The site presents a mixed chemical problem. Strands offer a greasy, partly aromatic surface, while the neighbouring loops add glycines, positive charges and a few acids. A binder must cover the greasy part without burying unpaired charge, yet still find polar partners at the edge. The target is 8-oxo-dGTP diphosphatase from Paenibacillus sp. BC26, and the binder is a nanobody.

Structures and outcomes alike are computed: whether each change helps or hurts binding is a prediction that no experiment has checked.

Target: MERTSDATGCTIFDEFGRILLVHHTYGKKKWAIPGGVVESGESSWEAAVRECREEIKIEVTDLSLSGVYFLSHRDAYVFIFRANEFSGIPTPDGKEINEYAILI

Starting nanobody: DVQLVESGGGLVQPGGSLRLSCAYSGSIFLVFNADWYRQAPGKERELVAGILPGYNKVADSTNYADSVKGRFTISRDSAKNTVYLQMNSLKPEDTAVYYCNADVLSALEIYNYWGQGTQVTVSS

Here is the predicted structure of the unmutated complex.
Amino acid sequence: MERTSDATGCTIFDEFGRILLVHHTYGKKKWAIPGGVVESGESSWEAAVRECREEIKIEVTDLSLSGVYFLSHRDAYVFIFRANEFSGIPTPDGKEINEYAILI
Amino acid sequence: DVQLVESGGGLVQPGGSLRLSCAYSGSIFLVFNADWYRQAPGKERELVAGILPGYNKVADSTNYADSVKGRFTISRDSAKNTVYLQMNSLKPEDTAVYYCNADVLSALEIYNYWGQGTQVTVSS
Repeated sequence: MERTSDATGCTIFDEFGRILLVHHTYGKKKWAIPGGVVESGESSWEAAVRECREEIKIEVTDLSLSGVYFLSHRDAYVFIFRANEFSGIPTPDGKEINEYAILI
Repeated sequence: DVQLVESGGGLVQPGGSLRLSCAYSGSIFLVFNADWYRQAPGKERELVAGILPGYNKVADSTNYADSVKGRFTISRDSAKNTVYLQMNSLKPEDTAVYYCNADVLSALEIYNYWGQGTQVTVSS
């Protein structure tokens, strides 16, 4: 199985414990946490911050690592972070993301 | 990759009790909700009970169908990756196949999974 690029994402909870999800316009068009592929020259946490900014205009200012998962079918790692501090109002980018939801 | 397996069904007399379990396995990061549904022969599958795990100091939230309030209790044990349905004061109309269903974070995406079901029969 060929290795693919590692992926990263960030869980963002509001004060009521509800999680922020985004809806992709491409691929399987699934609901997901903000995130994407870790690019060359950046760490997984840098990528998580960048993806939140790019996809929904949320600036994550403090985060912690929640888990690391190896996906054998992709031969790649997925890094999951939690946003401890963040600012902004979720605003889908209109290109890769067309909706957001806060799940109760 | 993710699998939900129900257990604990069986034959019980009216007024009896059963405890159903739904065990998760696989690469699960978070569970967003877990529900018990049931389907009696010739009827549509109906929601019985749901649990929304609380995170960030928020308590779990539960909901129940009117027909089971006060008799059934949904709960979870995150250490065992298991959701339970305690069924007390069982009635013949509770006879059905019971299914668990959960929305989970696996990798970066939300997936919905169903278990295979477990039969509950309430009969004298």

Residues are numbered sequentially along each chain. The nanobody reaches the target through three loops: CDR1 (here residues 27 to 33), CDR2 (52 to 58) and CDR3 (105 to 111). Each mutant is compared with the parent sequence, the most favorable design so far, which changes only when a mutant is predicted to surpass it.

### L30K with N56G

In CDR1, the binder's L30 lightly touches the target's T11, F13 and I19. In CDR2, N56 grazes D14 and R82. What happens when L30 becomes a charged lysine and N56 loses its side chain?

The pair is computed to be unfavorable, and the parent sequence stays. The model settles on no reliable placement, so there are no new contacts to read. One plausible reason is that lysine brings charge towards the nonpolar F13 and I19, but the two mutations are not separated.

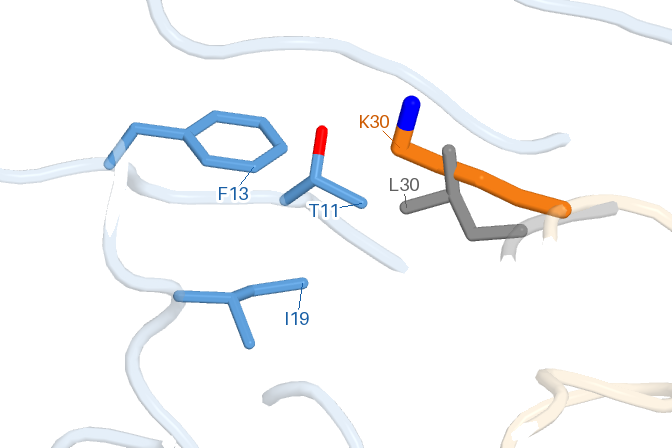
L30K on the binder, with the old side chain in gray, the new one in orange and the target's T11, F13 and I19 in blue. These views use one predicted model apiece and draw its polar contacts as dashes; the text counts only contacts that most of the models share.

### L108Y

L108 sits in the middle of CDR3. Its side chain packs against the target's T8, I33, G35 and V78, and its backbone hydrogen-bonds to the backbone of I33. Can a tyrosine take over this spot?

This single mutation is predicted to impair binding, so L108 remains. The mutant's pose is too uncertain to assign contacts. Tyrosine is larger than leucine and carries a polar hydroxyl, which may suit these largely nonpolar surroundings less well.

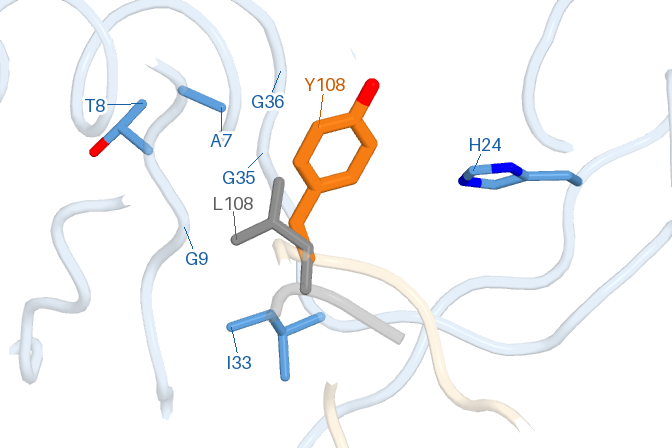
L108Y on the binder, near the target's A7, T8, G9, H24, I33, G35 and G36.

### N56G with E109Q

N56 again gives up its light contacts with the target's D14 and R82. In CDR3, E109 lies against K30, an acid beside a base. Does the interface tolerate glycine at 56 and an uncharged glutamine at 109?

The modelled interaction gets weaker, and neither mutation is carried forward. No dependable arrangement of the mutant emerges. Glycine has no side chain with which to reach D14 or R82, which may contribute, but the share due to E109Q stays unknown.

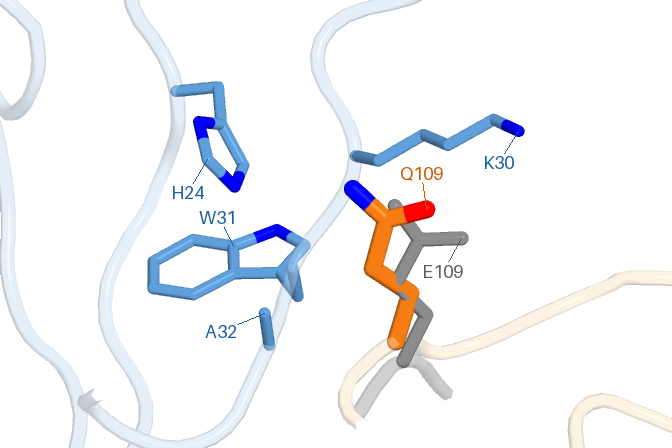
E109Q on the binder, near the target's H24, K30, W31 and A32.

### F32M with A107Y

F32 in CDR1 packs against the target's I19. A107 in CDR3 is small and only brushes L71, V78 and I80. Would a flexible methionine at 32 and a large aromatic ring at 107 do more?

The modelled interface is essentially unchanged, so the parent sequence is kept. M32 still packs on I19, while Y107 now rests on A7, L71 and V78. The added ring surface does not translate into a predicted gain, and the contacts do not show why.

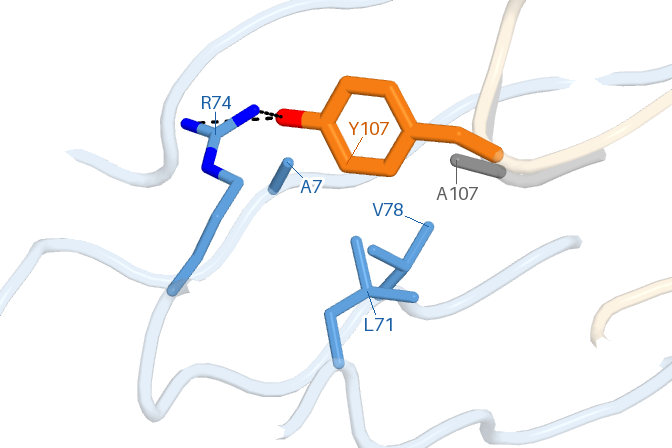
A107Y on the binder, near the target's A7, L71, R74 and V78.

### F32H with L52N and L105Y

Three nonpolar contacts change together. F32 packs on the target's I19, L52 in CDR2 on I104, and L105 in CDR3 on I33. Can histidine, asparagine and tyrosine replace them?

The triple mutant is computed to be unfavorable and is set aside. Its contacts cannot be assigned with confidence. All three replacements are more polar than the originals, a likely poor match for isoleucine partners, though no single mutation can be blamed.

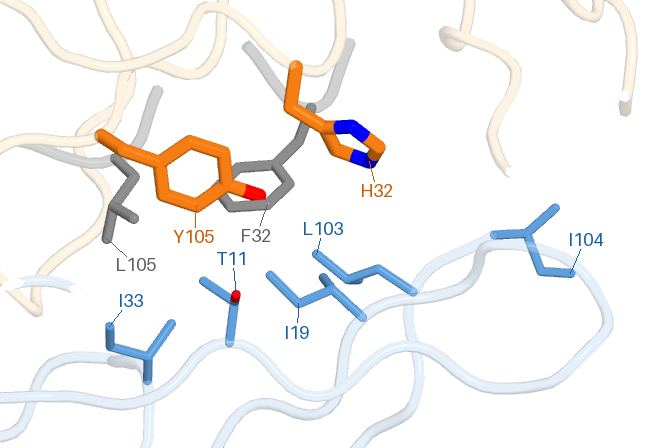
F32H and L105Y laid onto the parent's pose, near the target's T11, I19, I33, L103 and I104.

### A107W with L108M

Here the neighbours A107 and L108 change at once. A107 brushes the target's L71, V78 and I80; L108 packs on T8, I33, G35 and V78 and pairs with I33 through the backbone. Is there room for tryptophan beside methionine?

The modelled interface deteriorates, and both original residues stay. The mutant has no trustworthy pose. Tryptophan is far bulkier than alanine, so crowding is a reasonable suspicion, but L108M could also be responsible.

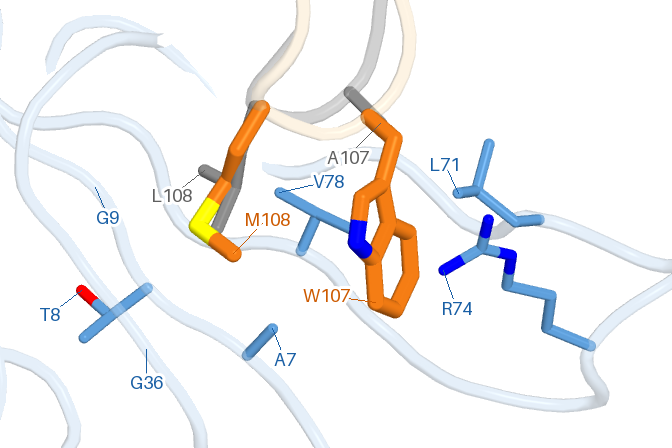
A107W and L108M on the binder, near the target's A7, T8, G9, G36, L71, R74 and V78.

### F29D

F29 in CDR1 packs against the target's S66, Y69 and I80. What if this aromatic residue becomes a small acid?

The mutation alone is predicted to impair binding, so F29 stays. The model gives no firm position for D29. The likely reason is simple: aspartate swaps a nonpolar surface for a negative charge, which Y69 and I80 do little to satisfy.

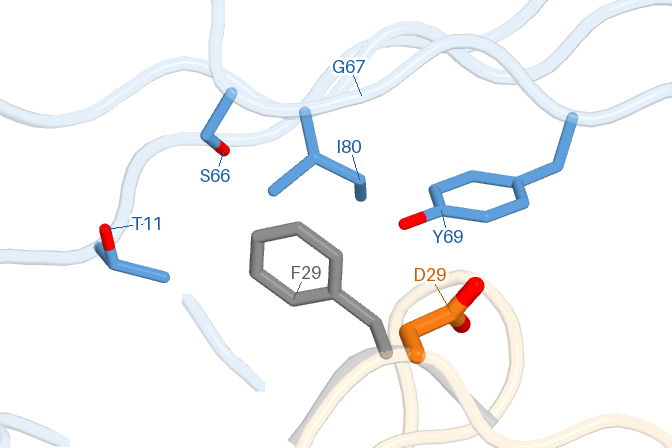
F29D on the binder, near the target's T11, S66, G67, Y69 and I80.

### Y55H with Y111E

Y55 in CDR2 packs on the target's F13, and Y111 at the far end of CDR3 packs on K30. Could a smaller ring hold F13 while an acid pairs with K30?

The mutant is computed to be about as favorable as the parent sequence, which is retained. H55 still packs on F13, and E111 forms a salt bridge with K30. Elsewhere, V58 no longer packs on F16. That loss may offset the opposite-charge pairing, leaving no net gain.

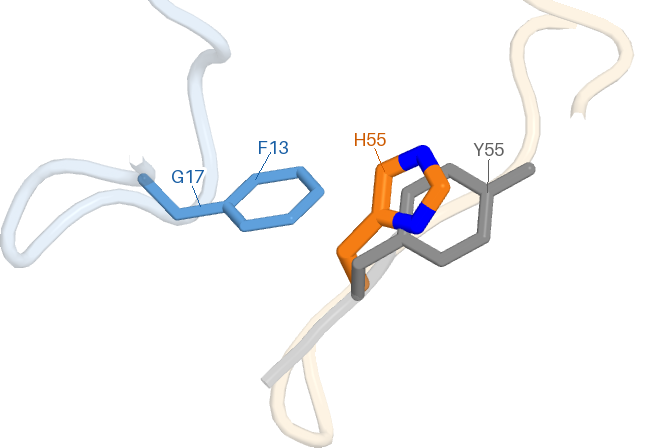
Y55H on the binder, near the target's F13 and G17.

### S27T with F29V and E109R

S27 in CDR1 has no steady contact with the target. F29 packs on S66, Y69 and I80, and E109 on K30. What do threonine, valine and arginine do in their places?

Together they are predicted to improve binding, and all three enter the parent sequence. T27 now packs on Y69 and L71. V29 keeps Y69 and I80 but gives up S66, and R109 still lies against K30 despite their like charges. L108 loses G35 and I110 loses W31. Threonine's extra methyl group may help it reach Y69 and L71, but the gain belongs to the trio.

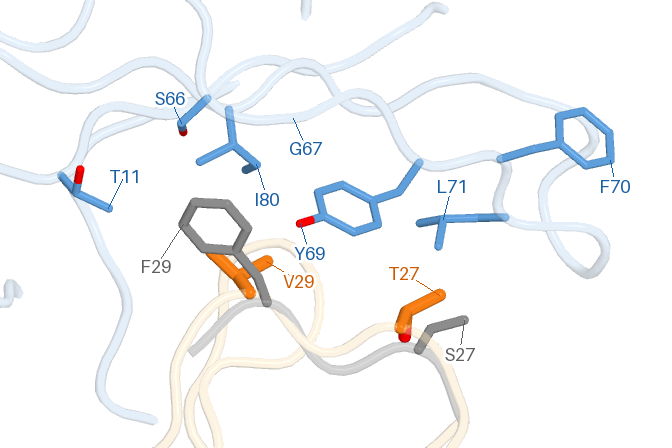
S27T and F29V on the binder, near the target's T11, S66, G67, Y69, F70, L71 and I80.

### F32V with I110W

F32 packs on the target's I19. I110 in CDR3 packs on L21 and shares a backbone hydrogen bond with W31. Can the first shrink to valine while the second grows to tryptophan?

The modelled interaction gets much weaker, and the parent sequence is unchanged. No credible set of contacts can be given for the mutant. Tryptophan's bulk may be hard to accommodate where isoleucine sits, but the paired test cannot prove it.

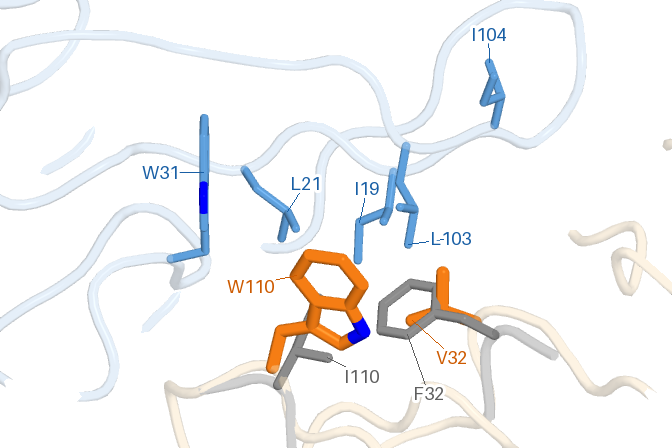
F32V and I110W on the binder, near the target's I19, L21, W31, L103 and I104.

### F32I with R109Y

F32 packs on the target's I19, and R109, now part of the parent sequence, packs on K30. Does the interface prefer a branched aliphatic residue at 32 and an aromatic one at 109?

The pair is computed to be favorable, and both mutations are carried forward. I32 makes only a light contact with I104, whereas Y109 packs on H24, K30 and A32. I110 also packs on W31 again. The broader reach of tyrosine's ring is a likely contributor, without ruling out a role for I32.

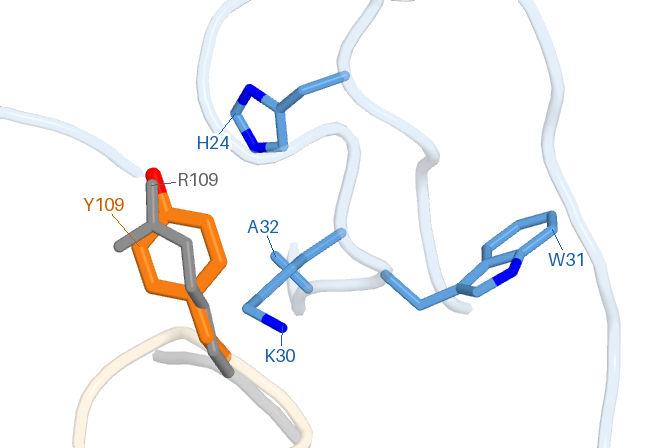
R109Y on the binder, near the target's H24, K30, W31 and A32.

### N33R with G54K

Neither N33 in CDR1 nor G54 in CDR2 has a steady contact with the target. Can long, positively charged side chains make these positions useful?

The modelled interface improves by a large margin, so R33 and K54 join the parent sequence. R33 still finds no steady partner. K54 packs on G17 and its side chain hydrogen-bonds to the backbone of I104, while the backbone of Y55 hydrogen-bonds to R82. Y109 lets go of H24. The new contacts point to K54 as the more likely source of the gain, though the two were not tested apart.

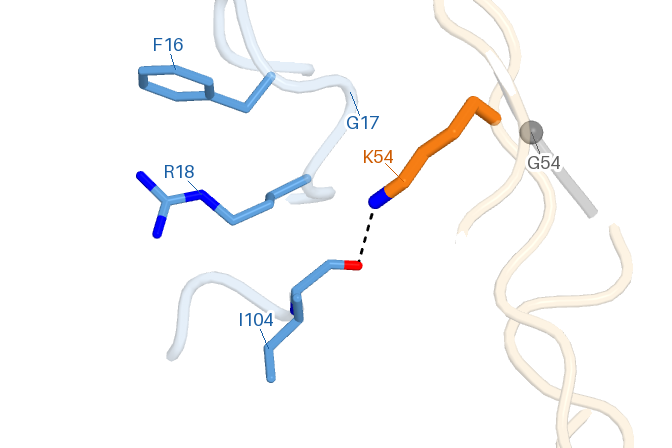
G54K on the binder, near the target's F16, G17, R18 and I104.

### Y55N with L108Q

Y55 packs on the target's F13 and uses its backbone to hydrogen-bond to R82. L108 packs on I33 and V78 and keeps its backbone pairing with I33. Can two amides do these jobs?

The double mutant is predicted to impair binding severely, and it is rejected. N55 merely brushes F13, G17 and R82. Q108 keeps the backbone bond but not the side-chain packing. L30 gains F13, while N56 loses its hydrogen bond to the backbone of D14. Replacing nonpolar and aromatic surface with polar amides probably costs more than it returns.

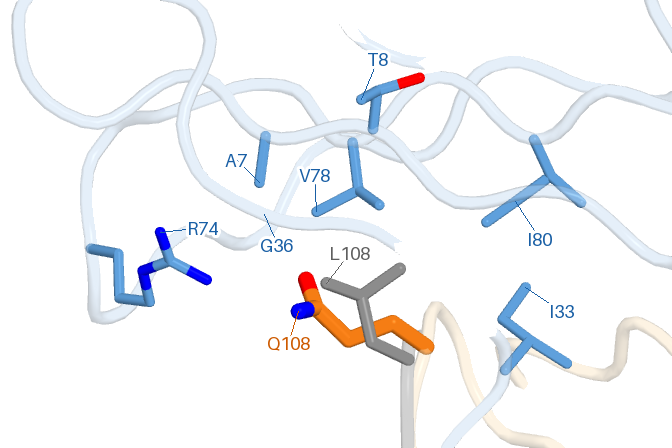
L108Q on the binder, near the target's A7, T8, I33, G36, R74, V78 and I80.

### K54Q with I110L

K54 packs on the target's G17 and hydrogen-bonds to the backbone of I104. I110 packs on L21 and W31 and pairs with W31 through the backbone. Are glutamine and leucine close enough substitutes?

The modelled interaction gets weaker, so K54 and I110 stay. Q54 only grazes F16. L110 keeps W31, including the backbone bond, but drops L21. Y109 regains H24, yet N56 loses its bond to the backbone of D14. Glutamine is shorter than lysine, which may explain the lost reach at 54; the effect of I110L is not isolated.

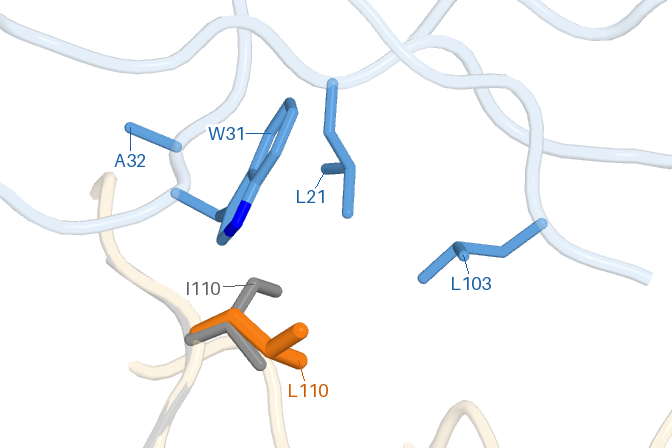
I110L on the binder, near the target's L21, W31, A32 and L103.

### P53T

P53 in CDR2 has no steady contact with the target, but it sits between L52 and K54. Does a small polar residue here matter?

Alone, this mutation is predicted to improve binding, and T53 enters the parent sequence. T53 itself just grazes G17; the larger changes are next door. Y55 packs on G17 and pairs with it backbone to backbone, and L30 packs on F13. In exchange, K54 loses its bond to I104 and Y55 its bond to R82. The benefit seems to come through neighbouring residues, but the contacts do not say how.

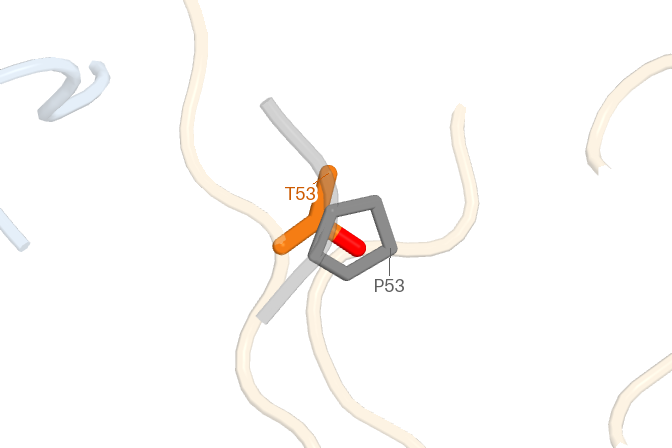
P53T on the binder, with no target residue close enough to be drawn.

### Y55E with L108F

Y55 now packs on the target's F13, G17, R18 and I19, with a backbone bond to G17. L108 packs on T8, I33 and V78 and pairs with I33. Can a salt bridge at 55 and a larger ring at 108 compete?

The mutant is computed to be strongly unfavorable, and the parent sequence holds. E55 does form a salt bridge with R82 and keeps F13 and the G17 backbone bond, but it loses its packing on G17, R18 and I19. F108 shifts to A7, T8, G9 and V78, keeping only the backbone bond to I33. K54 gains R18, while A107 loses V78. The new charge pair apparently does not repay the lost packing.

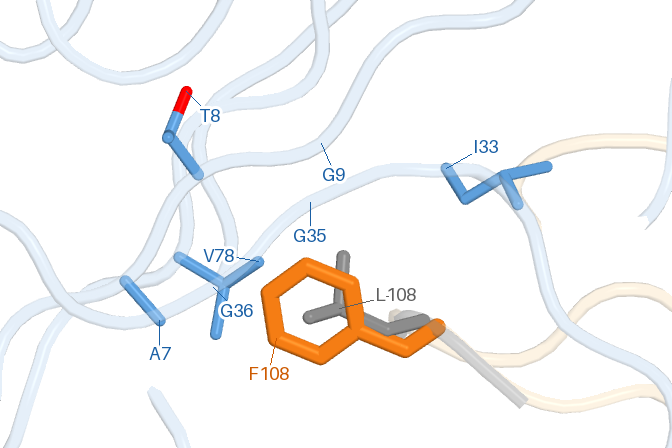
L108F on the binder, near the target's A7, T8, G9, I33, G35, G36 and V78.

### A107M

A107 packs on the target's V78. Would a longer, flexible nonpolar side chain gain from the surface around it?

On its own, the mutation leaves predicted binding about level, so A107 is kept. M107 reaches Y69, L71 and V78, but Y109 loses its hydrogen bond to H24. The added nonpolar contact may be cancelled by that polar loss.

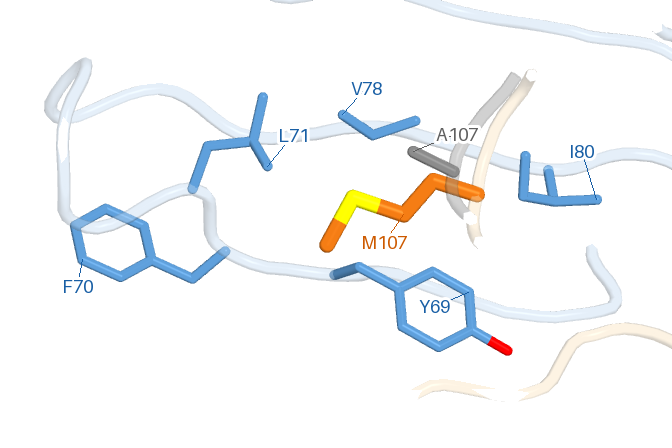
A107M on the binder, near the target's Y69, F70, L71, V78 and I80.

### The design that remains

The most favorable design is the P53T mutant, which also carries S27T, F29V, F32I, N33R, G54K and R109Y. Its predicted binding is far better than that of the starting nanobody.

Final nanobody: DVQLVESGGGLVQPGGSLRLSCAYSGTIVLVIRADWYRQAPGKERELVAGILTKYNKVADSTNYADSVKGRFTISRDSAKNTVYLQMNSLKPEDTAVYYCNADVLSALYIYNYWGQGTQVTVSS

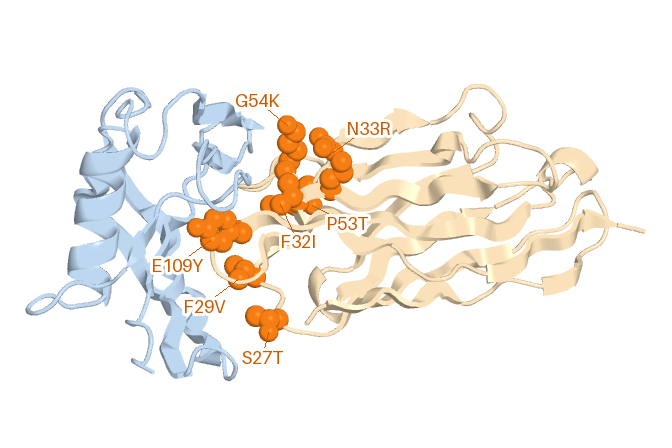
The whole final complex, with the target in pale blue, the binder in pale orange and the side chains that differ from the start as orange spheres.

### What this target wants from a binder

The predictions favor a nonpolar core with selective polar contacts around it. In CDR3, keep leucine at 108: tyrosine alone is unfavorable, and methionine, glutamine and phenylalanine all appear in losing pairs. Keep isoleucine at 110, facing the target's L21 and W31. Position 107 tolerates methionine without benefit, so filling space there is not enough. At 109, tyrosine suits the surface around H24, K28 and A32.

In CDR1, position 29 needs a nonpolar side chain near Y69 and I80, not an acid. Threonine at 27 and isoleucine at 32 belong to favorable combinations, but their separate effects are unknown.

In CDR2, tyrosine at 55 covers F13, G17, R18 and I19; histidine holds level in a pair, while asparagine and glutamate occur in strongly unfavorable ones. Lysine at 54 is probably useful beside G17, and threonine at 53 helps on its own. Keep N56, whose side chain bonds to R82 and the backbone of D14.

Avoid placing polar or charged groups against the greasy strands, and do not count on a new salt bridge to repay lost packing.